Side-chain replacements in a nanobody designed against a NifU family protein

The target is a NifU family protein from Actinomycetota.

Target sequence, possibly a single domain: MLDEATIVLALDEVRSLVQADGGDMELVGLDADSVRLRLVLEGASCEECVMPRDFLEQIALDVLKRNVPGVAAVSIDDPREHPGYVPSEH

Starting nanobody, numbered sequentially along the chain: EVQLVESGGGLVQPGGSLTLSCAASGFTFSIHAMAWYRQAPGKKRELVAGVSRSNRTYYMDSVKGRFTISRDNAKNSVYLQMNSLRAEDTAVYYCAASDYFAGGEPYWGQGTLVTVSS

The structures, like every change in binding, are predictions rather than measurements.

1. The first step applies H32Y/S98E to the starting nanobody, the initial reference. H32 in CDR1 has no lasting target contact, while S98 in CDR3 rests against target P52 and F55 and hydrogen-bonds to target D54. The double replacement is predicted to enhance affinity and becomes the reference. Y32 remains uninvolved, E98 touches target P52 near the like-charged D54, and framework Y37 gains a hydrogen bond to target Q58. That bond may help, but neither replacement can be credited alone.

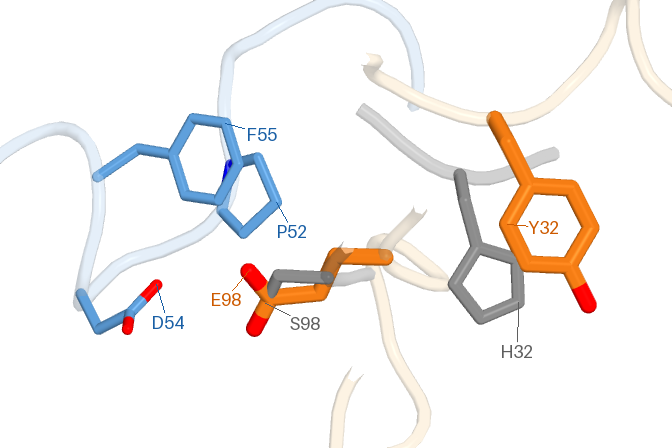
S98E and H32Y with target P52, D54 and F55, showing old side chains in gray, new ones in orange and target residues in blue. The close-ups each come from a single predicted structure, whose polar contacts are dashed; the description keeps to bonds found in a majority of the models.

2. D99V replaces a CDR3 aspartate that makes no consistent contact with the target. With D99V in place, the binder is expected to outbind the reference, and the replacement is carried forward. V99 only grazes target P52, while framework M60 comes to lie against target I59. So little direct contact hardly explains the gain, though removing a negative charge beside binder E98 may contribute.

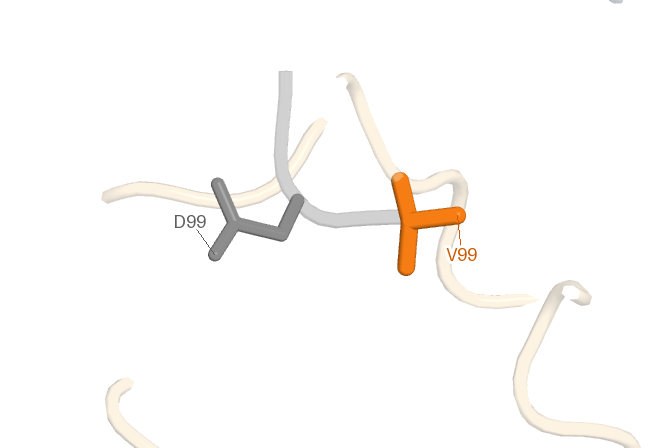
D99V, with no target residue near enough to be drawn.

3. R56M/Y59K alters CDR2. R56 lies against target A20, hydrogen-bonds to its backbone and forms a salt bridge with target D21, whereas Y59 just brushes target I59. Introduced into the reference, the pair produces a predicted loss in binding and is dropped. M56 still touches target A20 but makes neither polar interaction, and K59 has no steady partner. The missing arginine bonds are a likely cause, although binder Y58 also loses a hydrogen bond to the backbone of target L17.

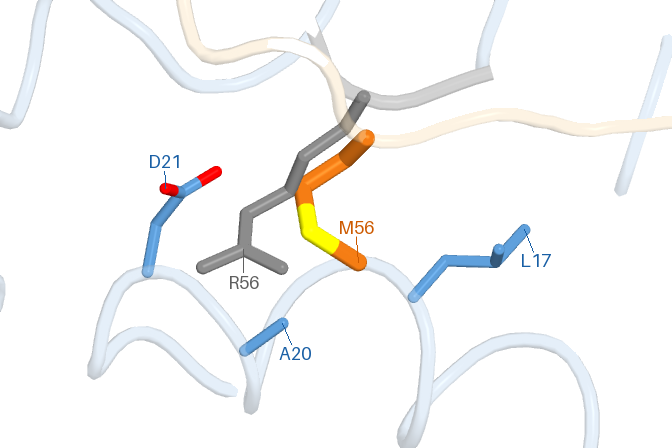
R56M with target L17, A20 and D21.

4. A35Y enlarges a CDR1 alanine that sits against target F55. Compared with the reference, the variant is computed to bind far worse, so alanine stays. Y35 reaches target M51 as well as F55, but more contact need not mean a better fit. The space beside the target's phenyl ring probably suits a methyl group and cannot take a second ring without strain.

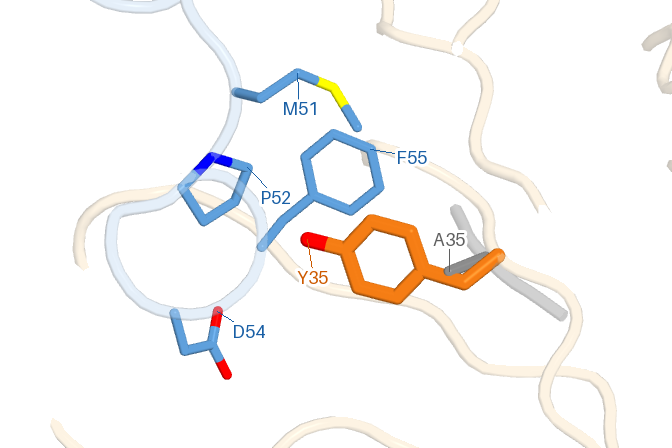
A35Y with target M51, P52, D54 and F55.

5. Y100W/F101R changes neighboring aromatic residues in CDR3. Y100 contacts target E48, P52 and R80 and hydrogen-bonds to the target backbone at E48 and V50, while F101 skims target E81. The variant is predicted to leave the binder about as able to bind as before, and the reference stands. W100 lacks those hydrogen bonds but lies against target E48, R80, Y85 and P87, and R101 finds no regular partner. New packing by the larger ring may offset the lost bonds.

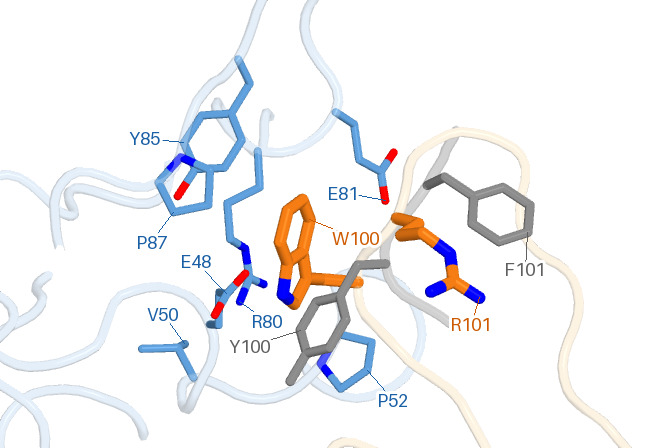
Y100W and F101R with target E48, V50, P52, R80, E81, Y85 and P87.

6. R56A/Y58F removes two polar groups from CDR2. R56 bonds to target A20 and D21, while Y58 touches target L17, M51 and F55 and hydrogen-bonds to the L17 backbone. The double replacement reduces predicted affinity and is not kept. A56 merely grazes target M51, and F58 meets target L17, M51 and I59 without a hydrogen bond. Losing either polar group could be responsible, and a new bond from binder S54 to target D21 apparently does not compensate.

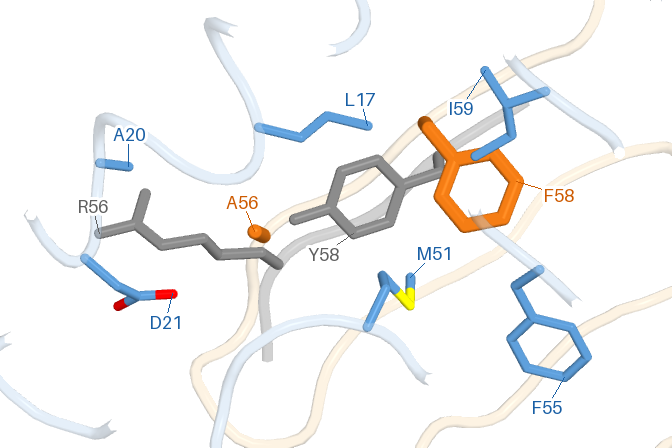
Y58F and R56A with target L17, A20, D21, M51, F55 and I59.

7. S52L/A102V adds hydrophobic bulk at CDR2 S52, which adjoins target M51, and CDR3 A102, which lightly touches target E81. With both in place, the binder is expected to fall far short of the reference, which is retained. L52 reaches target M51 and F55, and V102 brushes target R80 and E81. Meanwhile binder A33, R53 and S54 lose contact with target M51, E48 and C49, respectively. This suggests that leucine pushes its neighbors away from the target.

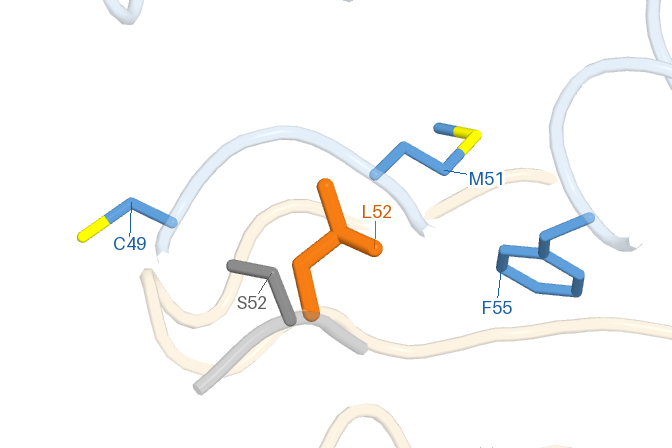
S52L with target C49, M51 and F55.

8. S52D/A102S puts polar replacements at the same sites, where S52 meets target M51 and A102 skims target E81. Introduced into the reference, they produce a large loss in modelled binding and are discarded. D52 still touches target M51 but lies near the negative charge of target D21, and S102 has no persistent contact. Charge repulsion, together with the cost of confining a carboxylate in a tight site, is a plausible cause.

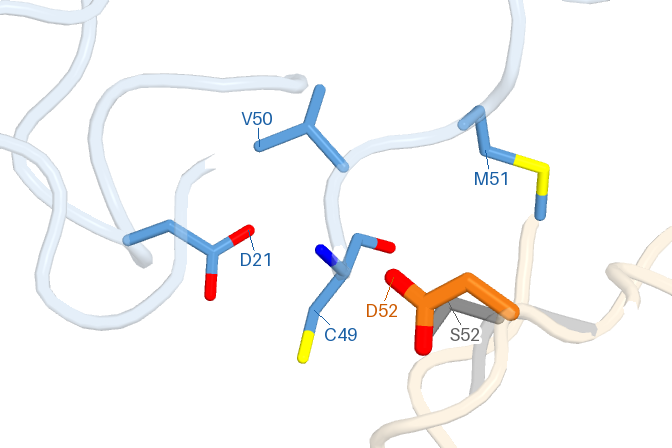
S52D with target D21, C49, V50 and M51.

9. R53I/V99D replaces a CDR2 arginine lying along target E48 and C49 and restores aspartate where V99 grazes target P52. Set against the reference, the variant has weaker computed binding and is rejected. I53 and D99 keep those same contacts, but binder R56 loses its hydrogen bond to the backbone of target A20. Reversing step 2 could account for the loss, so the effect of R53I remains uncertain.

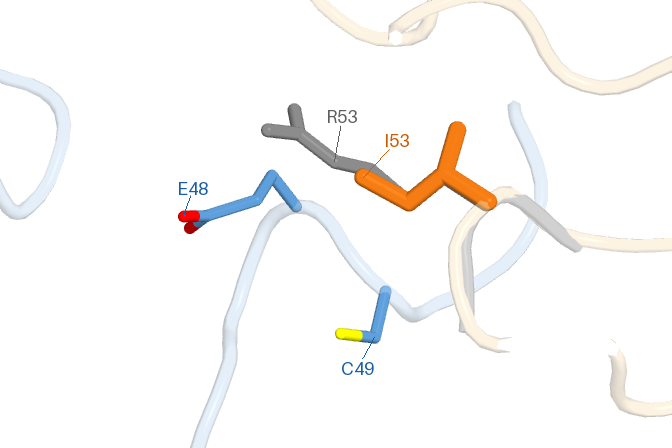
R53I with target E48 and C49.

10. Y59I/G103K changes CDR2 Y59, in marginal contact with target I59, and CDR3 G103, which has no steady partner. The variant is predicted to leave the binder better able to bind, and it becomes the reference. Binder I59 makes no lasting contact, but K103 lies against target E81 and hydrogen-bonds through its own backbone to target R53. Binder A33 and Y37 also settle against target F55, and binder S54 bonds to target D21. A lysine beside a glutamate is an appealing explanation, though the pair leaves the credit unresolved.

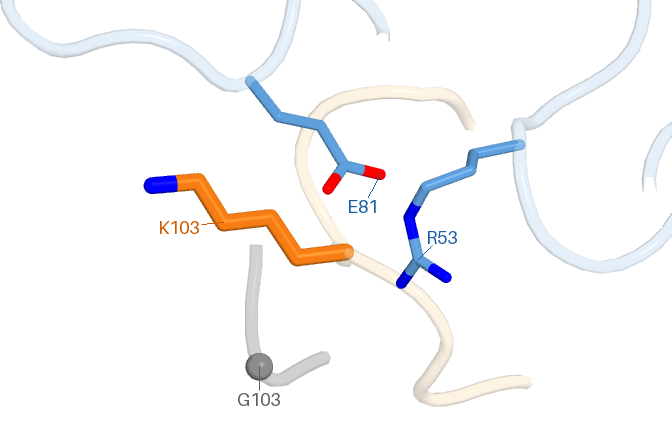
G103K with target R53 and E81, the old binder superimposed on the new pose.

11. E98Y/Y100K alters two CDR3 residues. E98 now touches target P52 and F55 near D54, while Y100 hydrogen-bonds to target E48 and rests against target E48, R80 and Y85. The double replacement sharply reduces predicted affinity and is dropped. Y98 contacts target P52, D54 and F55 and bonds to target Q58, but K100 holds none of the tyrosine's contacts. Since tryptophan is tolerated in step 5, losing the ring at position 100 is a likely cause, although bulk at 98 may also matter.

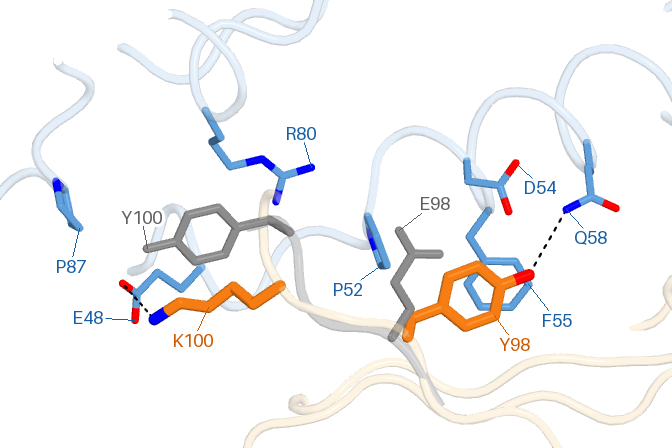
E98Y and Y100K with target E48, P52, D54, F55, Q58, R80 and P87.

12. R53L/P106T replaces binder R53, which lies along target E48 and C49, and CDR3 P106, which just reaches target D54. With the pair in place, the binder is expected to underperform the reference, so neither is kept. L53 retains only target C49, and T106 touches target D54 as lightly as proline does. The loss may reflect removal of a positive charge near target E48, or a more flexible CDR3.

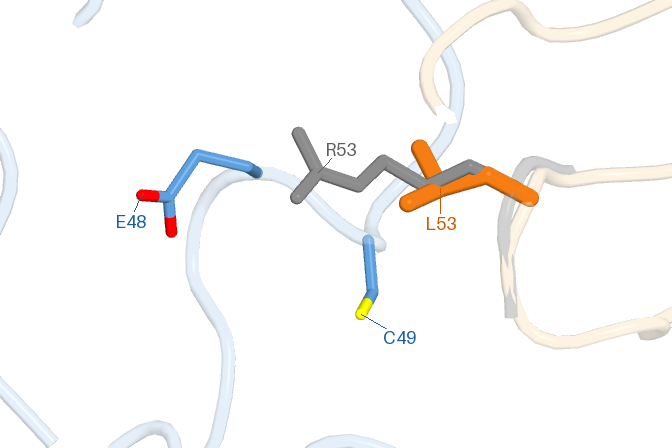
R53L with target E48 and C49.

13. G104E adds a side chain to a CDR3 glycine in faint contact with target R53, D54 and E81. Introduced into the reference, it produces a predicted loss in binding, and glycine stays. E104 has no stable contact with the target. The acidic target residues D54 and E81 may repel it, or the loop may need a backbone shape that glycine adopts more easily.

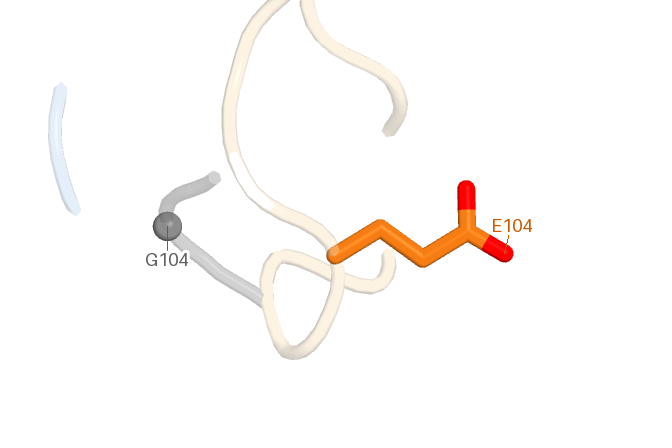
G104E, the old binder superimposed on the new pose, with no target residue near enough to be drawn.

14. A33H/R56L changes CDR1 A33, seated against target P52 and F55, and CDR2 R56, bonded to target A20 and D21. Relative to the reference, computed binding is far worse, and the pair is discarded. H33 adds contacts with target C49 and M51 and a hydrogen bond to the backbone of target E48, while L56 keeps only nonpolar contact with target A20. Every variant lacking R56 fares worse, which implicates its polar bonds, and crowding by histidine may deepen the loss here.

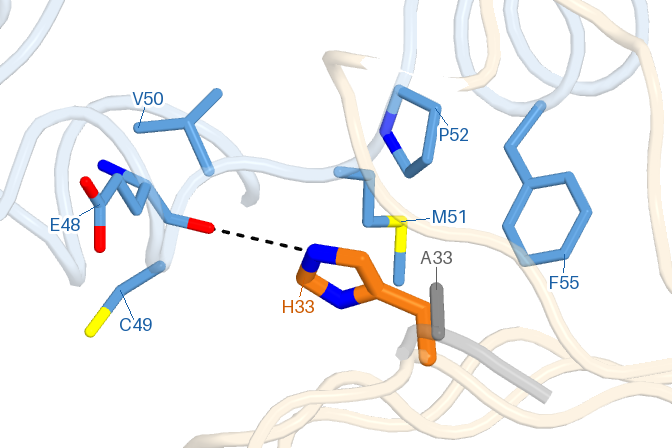
A33H with target E48, C49, V50, M51, P52 and F55.

15. R53I/E98D replaces the CDR2 arginine beside target E48 and C49 and shortens the CDR3 glutamate touching target P52 and F55. The variant is predicted to leave the binder less able to bind and is not adopted. I53 keeps both of arginine's partners, but D98 loses target F55 while remaining near target D54, and binder S54 no longer bonds to target D21. Either the shorter reach at 98 or the missing charge at 53 could explain the result.

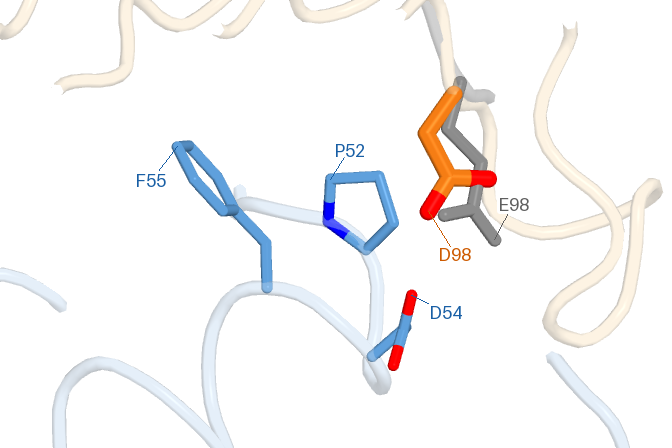
E98D with target P52, D54 and F55.

16. S52L/V99L introduces leucine at CDR2 S52, next to target M51, and at CDR3 V99, which grazes target P52. With both in place, the binder is expected to underperform the reference by a wide margin, and the reference stands. L52 again reaches target M51 and F55, L99 has no regular contact, and binder S54 loses its hold on target D21 and C49. The resemblance to step 7 points to excess bulk at position 52.

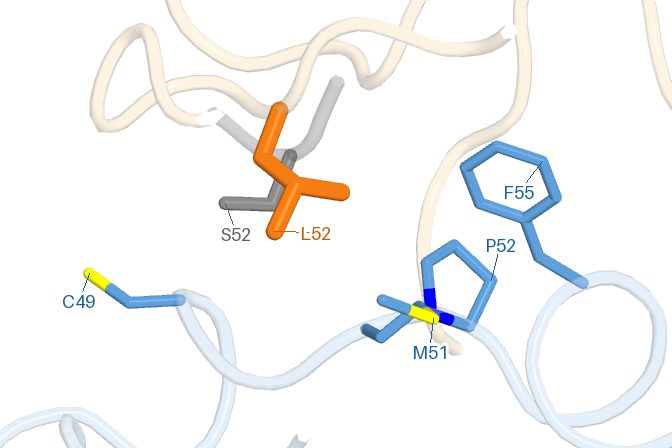
S52L with target C49, M51, P52 and F55.

The best design overall is the reference from step 10, which carries H32Y/Y59I/S98E/D99V/G103K. Its interface is modelled with confidence, and it is predicted to bind far better than the starting nanobody.

Final sequence: EVQLVESGGGLVQPGGSLTLSCAASGFTFSIYAMAWYRQAPGKKRELVAGVSRSNRTYIMDSVKGRFTISRDNAKNSVYLQMNSLRAEDTAVYYCAAEVYFAKGEPYWGQGTLVTVSS

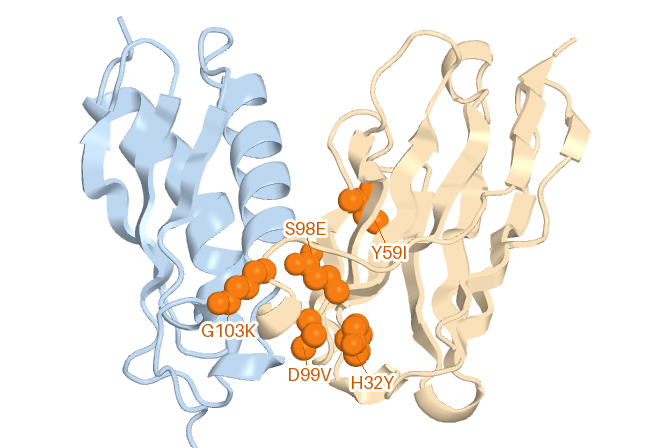
The whole final complex, with the target in pale blue, the binder in pale orange and side chains that differ from the start as orange spheres.

Against this target, the predictions favor small side chains at binder positions 33, 35 and 52, which fit closely around target M51, P52 and F55. Polar contacts surround this hydrophobic center. Arginine at binder 56 pairs with target D21, assisted by binder S54, and arginine at binder 53 appears preferable beside target E48. Binder Y37 hydrogen-bonds to target Q58, binder Y58 bonds to target D62 and R66, and binder D61 forms a salt bridge with target R66, though no step isolates these contributions.

In CDR3, the predictions favor valine over aspartate at 99, an aromatic ring at 100 against target E48, R80 and Y85, and glycine over glutamate at 104. Binder E98 and K103 also belong to the favored design, although each enters alongside another replacement. The changes to avoid are bulk at binder 33, 35 or 52, negative charge at 52, 99 or 104, and loss of the CDR2 arginines or the ring at 100.